The target was a Streptomyces beta-galactosidase C-terminal domain-containing protein, possibly just one domain of it: MVRRVLARHDLIGPYADHPAVETATRVAPDGTRLLFLLNHAPEPARLTAHATATDLLTGKRSERSEPLTLDPLGVAVLRLR

The starting design was a 70-residue minibinder: QKLSSETRKKIARIIASFFRELRKQGGYISKEEKESYSAELKKIANNPDNIEVFNLFFDDSEPYRFEINF

Co-folded model of the target and the binder:
């Protein structure tokens, strides 16, 4: 796979398929992985969860294959696992 | 859920602005810029129930690790 900084593009990991959604990943000091989803569109973005995660802003847990919706211009911060 | 709707919108706006600037600069952000965004989030996180995302957003031993390798 080409090594490039995909956090600055719309083609990253499990959620990179949505044209209006930007993704970025960070690794916390304790090893916890965080996935940031940013909806740049003025309408809701409907995605499918690619892994078990907890949204740290809402407290909502999602399972793989469950629907996930970002508000217009919204952000999700997912704790993976 | 711990956060009010208004607080969530403020946090989302700051995070979105941070990633917009990071994207504009090719995946790099200066220490000064990162600290400015951190200060904005810390004002919000001084509520009695500190938000976990705030601590994780700025607790990064590798400051430029916003990449996903495939």
């Amino acid at each position: 796979m080409v090594r490039r900084v995909l956090a600055r593009h719309d083609l990253i990991g499990p959620y990179a398929d949505h044209p209006a959604v930007e993704t970025a990943t960070r690794v916390a000091p304790d090893g916890t992985r965080l996935l940031f989803l940013l909806n740049h569109a003025p309408e809701p973005a409907r995605l499918t969860a690619h892994a078990t995660a907890t949204d740290l802003l809402t407290g909502k847990r999602s399972e793989r294959s469950e629907p996930l919706t970002l508000d217009p211009l919204g952000v999700a911060v997912l704790r993976l696992r | 859920q711990k956060l009010s709707s208004e607080t969530r919108k403020k946090i989302a706006r700051i995070i979105a602005s941070f990633f917009r600037e990071l994207r504009k600069q090719g995946g790099y952000i200066s220490k000064e810029e990162k600290e400015s965004y951190s200060a904005e989030l810390k004002k919000i996180a001084n509520n009695p129930d500190n938000i976990e995302v705030f601590n994780l957003f700025f607790d990064d031993s590798e400051p430029y690790r916003f990449e996903i390798n495939f």

The site was a largely hydrophobic surface formed by target strand residues A24, L34, F36, L38, V75 and V77 and loop residues L56 and L57, with charged E22 and R26 alongside. The binder covered it mainly with helices 1 and 3. None of these binders was made or tested; all structures and binding effects were computed.

Round 1 combined the binder mutations K34M, S38K, K43E and V53L. The first three positions, in helix 2, had no stable target contact, while V53 in helix 3 rested on target L56 and V77. No effect on affinity was predicted, and the starting design remained the reference, the design to beat. In a shifted pose, L53 only grazed the target while binder F66 gained target F36, so losses and gains may have cancelled.

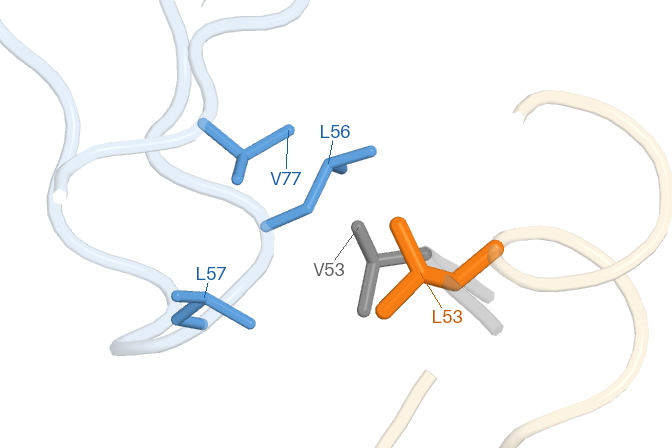
V53L beside target L56, L57 and V77, with the old side chain gray, the new one orange and target residues blue. Here and below, any dashes link polar atoms that lie close in one sampled model; a bond that most other predictions lack is treated as absent in the text.

Round 2 tried Q1F, L3T, L56Q and E67Q. Binder Q1 had brushed target T58 and G59, L3 had covered target L57, L56 had met target A28 and L34, and E67 had touched target V5. The set pushed predicted binding downward and was dropped. The variant could not be placed reliably. Making two packing leucines polar was a plausible cause, though neither change was isolated.

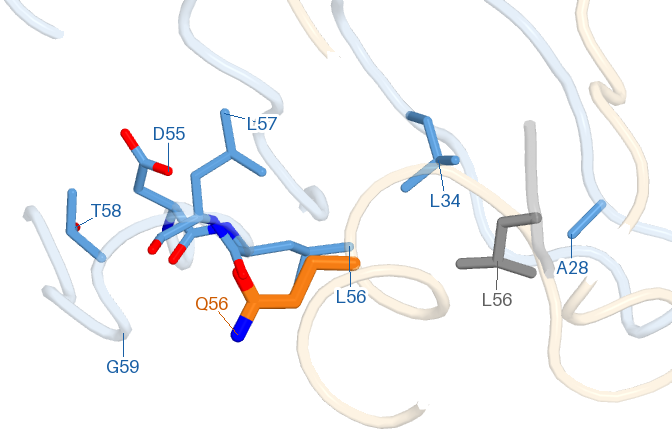
Binder L56Q overlaid on the earlier pose, near target A28, L34 and L57.

Round 3 made R23M in helix 1, where the arginine formed a salt bridge with target E22. Relative to the reference, modelled binding deteriorated. No dependable pose emerged. Methionine is long but uncharged, which suggested that the charge pair helped anchor the helix.

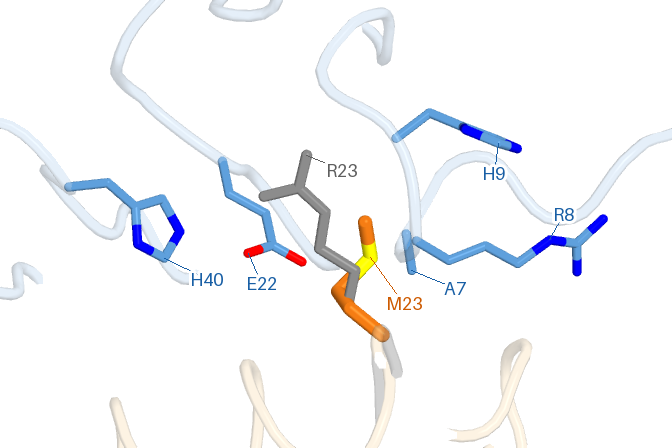
R23M overlaid on the earlier pose, near target E22 and H40.

Round 4 paired E35Q in helix 2 with F58M in helix 3, neither position having a lasting target contact. The variant was expected to bind about as well as the reference and was not kept. M58 merely skimmed target R26 and Q35 found no partner, consistent with both lying outside the core interface.

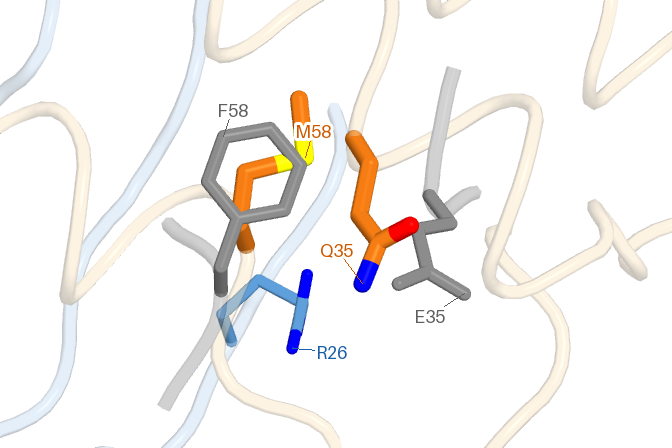
F58M and E35Q, with target R26.

Round 5 tested F57M in helix 3, where the phenylalanine lay against target F36 and made a backbone hydrogen bond to target R26. The computed verdict was inconsequential, so F57 stayed. Methionine preserved both interactions. As the pose moved, binder D59 gained a backbone hydrogen bond to target R26, perhaps offsetting packing lost by binder A12 and I15.

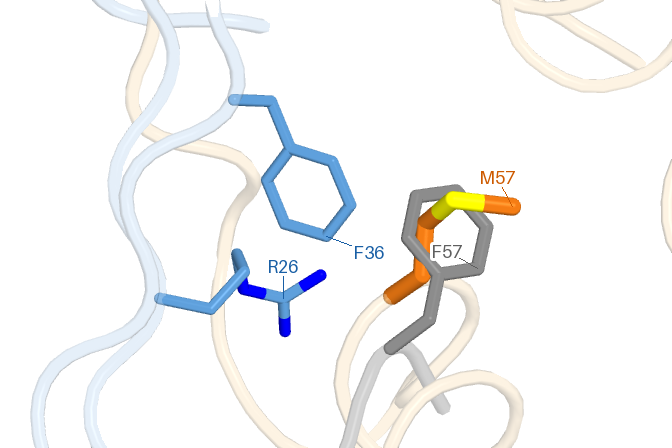
F57M with target R26 and F36.

Round 6 brought A12I and R23Q into helix 1, where A12 sat on target V75 and R23 paired with target E22. The predicted binding call was a loss. The variant had no convincing placement. Removing the salt bridge again offered an explanation, although crowding by the larger isoleucine could also have contributed.

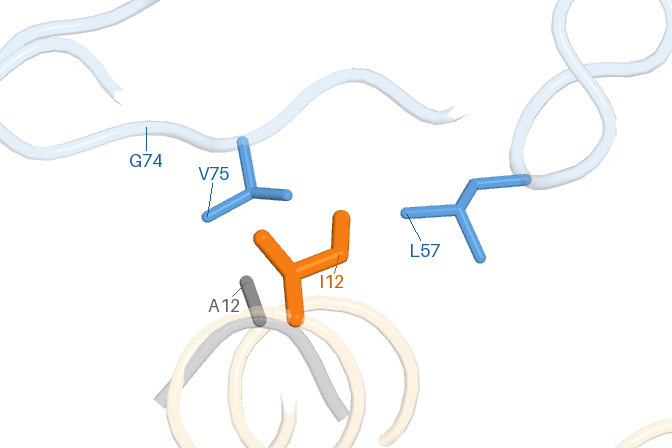
A12I overlaid on the earlier pose, near target L57, G74 and V75.

Round 7 introduced K34Y at a helix 2 position with no regular partner. No effect on affinity was expected, and the reference stood. The binder repositioned, bringing its Y34 and I29 onto target V5 and its Y28 onto target R4. These additions outside the main hydrophobic patch apparently brought no net benefit.

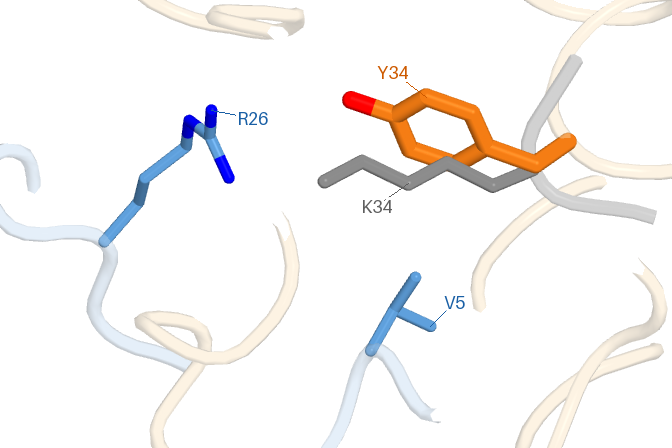
K34Y with target V5 and R26.

Round 8 made L3F in the binder's N-terminal loop, where leucine leaned on target L57. This pushed predicted binding upward, and the variant became the reference. In an adjusted pose, F3 kept that packing and added a backbone-to-backbone hydrogen bond with the same residue. The larger ring may have seated the loop where the main chains could pair.

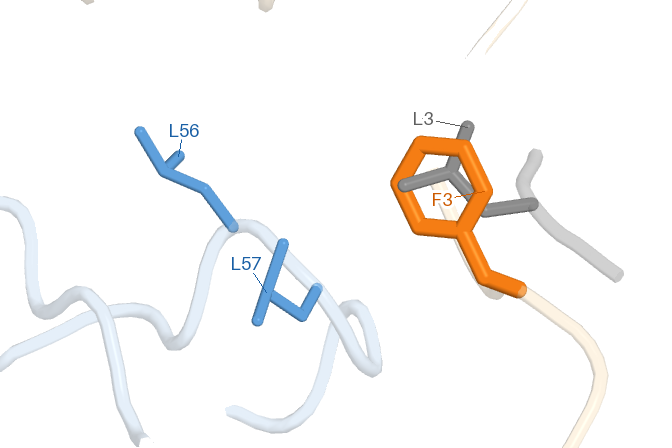
L3F beside target L56 and L57.

Round 9 tried A16F in helix 1, where alanine scarcely reached target L38. Modelled binding improved, and F16 was carried forward. The ring contacted target L38, N39, H40, L73 and V75, probably burying surface that a methyl group had left uncovered.

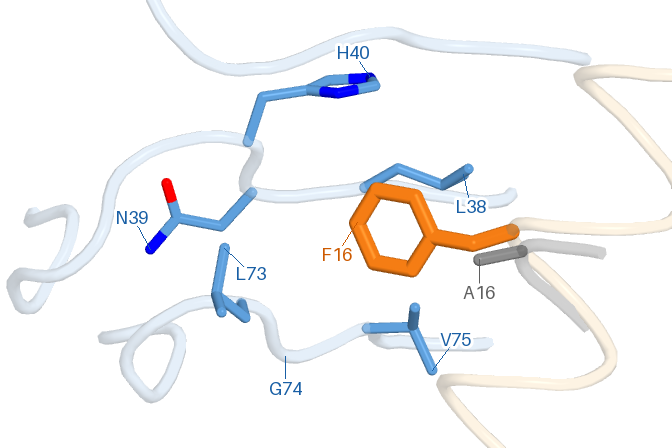
A16F among target L38, N39, H40, L73 and V75.

Round 10 combined N50S and D59L. N50 in helix 3 had no persistent contact, and loop residue D59 only brushed target P29. Predicted binding matched the reference, and neither mutation was retained. L59 settled against target R26, but any packing benefit may have been balanced by removing a negative charge near that arginine.

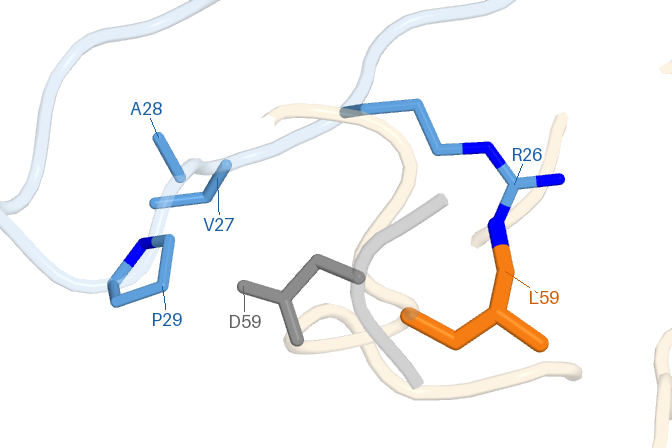
D59L near target R26, V27, A28 and P29.

Round 11 changed both ends of the binder with Q1M, R65S, E67R and F70N. Q1 had paired its backbone with target G59, R65 and E67 had grazed the target strand around T25, and F70 had rested on target P14. The computed verdict was strongly beneficial, and all four entered the reference.

The pose shifted. R67 made a backbone-to-backbone hydrogen bond with target T25, and N70 hydrogen-bonded to the backbone of target V21 and T23. M1 kept the bond to target G59 and added packing on target L56. The tail seemed to have fastened along the target strand, though no single mutation could be credited.

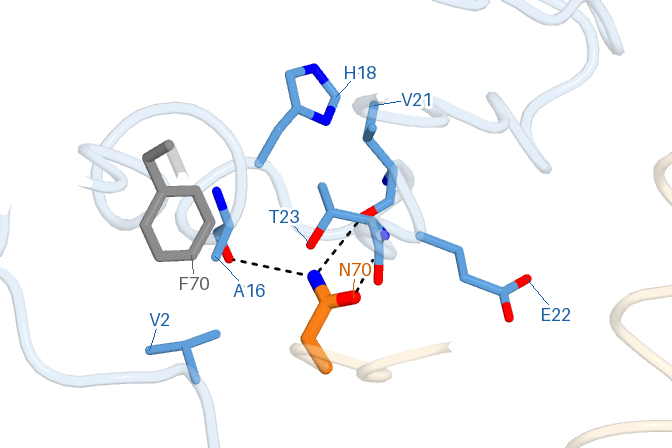
F70N near target V21, E22 and T23, with the old binder overlaid on the new pose.

Round 12 put V53I and F57M into helix 3. V53 had touched target L56, while F57 had contacted target F36, L56, L57 and V77 and bonded to R26. The predicted call was a gain, and both were kept. I53 still met target L56, M57 retained target R26, F36 and V77, and binder L56 gained target A28 and T32. The helix may have fitted more snugly. F57M alone had been neutral, but in an earlier design, so the gain could not be assigned to I53.

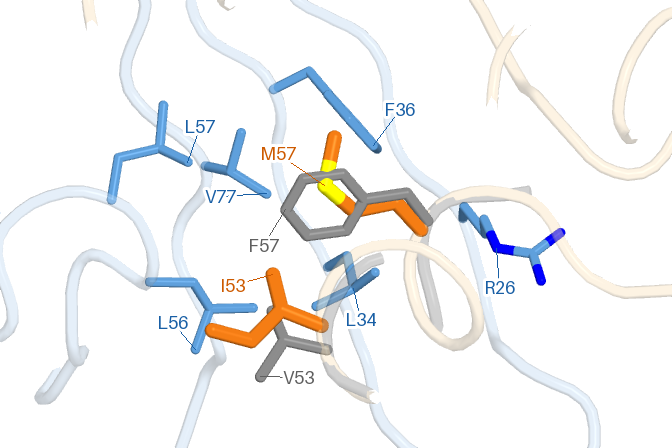
F57M and V53I with target R26, F36, L56 and V77.

Round 13 combined I15M, F58Y, R67E and I68A. I15 in helix 1 had lain on target L38 and V75, R67 had paired with target T25, and F58 and I68 had made only glancing contacts. The predicted effect on affinity was severely detrimental. In the altered pose, M15 traded target L38 for V77, and the backbone bonds to target T25 and R26 disappeared. Loosening from that strand was a likely cause, but the four mutations shared the suspicion.

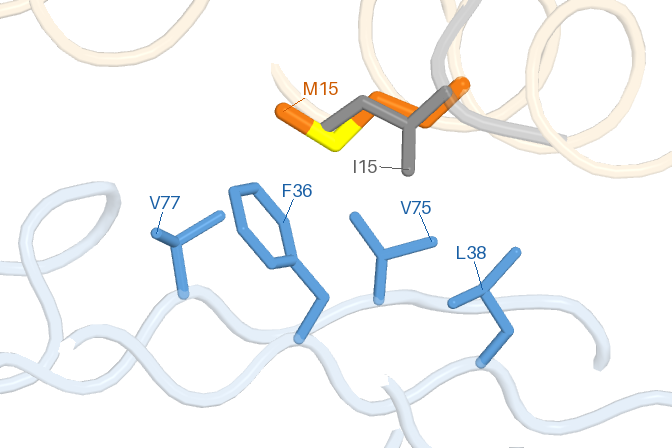
I15M with target F36, L38, V75 and V77.

Round 14 tested M57Y, replacing the methionine that lay against target F36 and V77. This drove modelled binding sharply downward. Y57 kept the backbone bond to target R26 but lost both packing partners as the pose moved. Since phenylalanine had been tolerated here, the difficulty was probably the hydroxyl's added length and polarity rather than the ring.

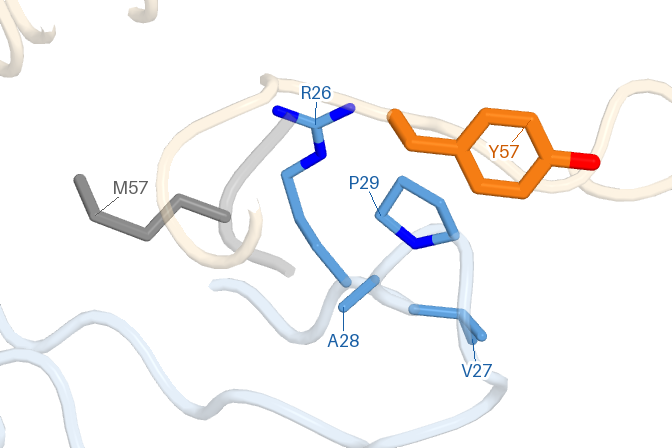
M57Y near target R26, V27, A28 and P29, with the old binder overlaid on the new pose.

Round 15 made R8I and F19W in helix 1. R8 had stretched over target L57 and T58, and F19 had nestled among target A24, F36 and L38. Predicted binding deteriorated greatly. No trustworthy pose remained to explain why. Tryptophan may have been too bulky, or isoleucine may have lacked arginine's reach.

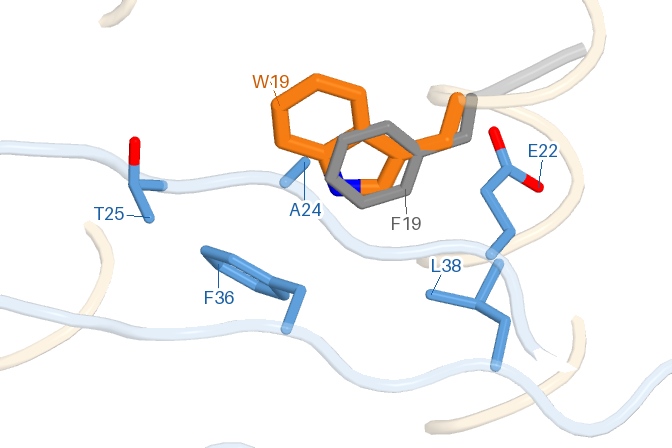
F19W overlaid on the earlier pose, near target A24, F36 and L38.

Round 16 tried M1L at the binder's N-terminus, which by then only grazed target T58. The variant was predicted to bind far worse than the reference. L1 held no stable contact. Elsewhere, binder L56 lost target T32 and L34, and binder D60 lost its salt bridge with target R26. The local contacts did not explain so large an effect.

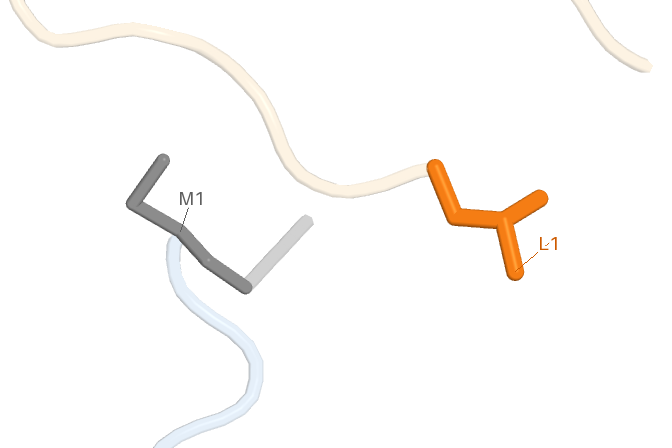
M1L, with the old binder overlaid on the new pose and no target residue close enough to draw.

The best design came from round 12, carried Q1M, L3F, A16F, V53I, F57M, R65S, E67R and F70N, and was predicted to bind far better than the start: MKFSSETRKKIARIIFSFFRELRKQGGYISKEEKESYSAELKKIANNPDNIEIFNLMFDDSEPYSFRINN

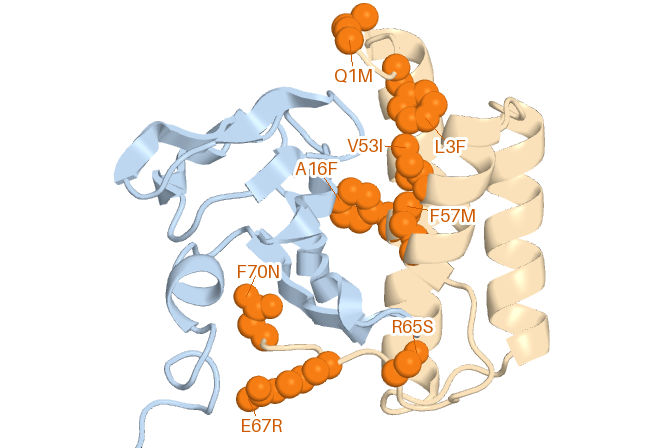
The final complex, with the target pale blue, the binder pale orange and side chains that differ from the start as orange spheres.

Overall, the predictions favored a hydrophobic center with hydrogen-bonded edges. Binder I15, F16 and F19 covered the patch around target F36, L38 and V75, with a ring preferred over alanine at 16. Nonpolar I53, L56 and M57 suited helix 3. At the edges, the favored design placed F3 on target L57, positive R23 opposite target E22 and negative D60 opposite target R26, while its tail bonded to target V21, T23 and T25 through R67, N69 and N70.

The predictions argued against removing the charge at binder position 23, placing tyrosine at 57, or replacing M1 with leucine. Less certainly, because the mutations came in groups, they disfavored polar residues at 3 and 56, tryptophan at 19, and changes that detached the tail. The mutations tried in helix 2 offered no predicted advantage.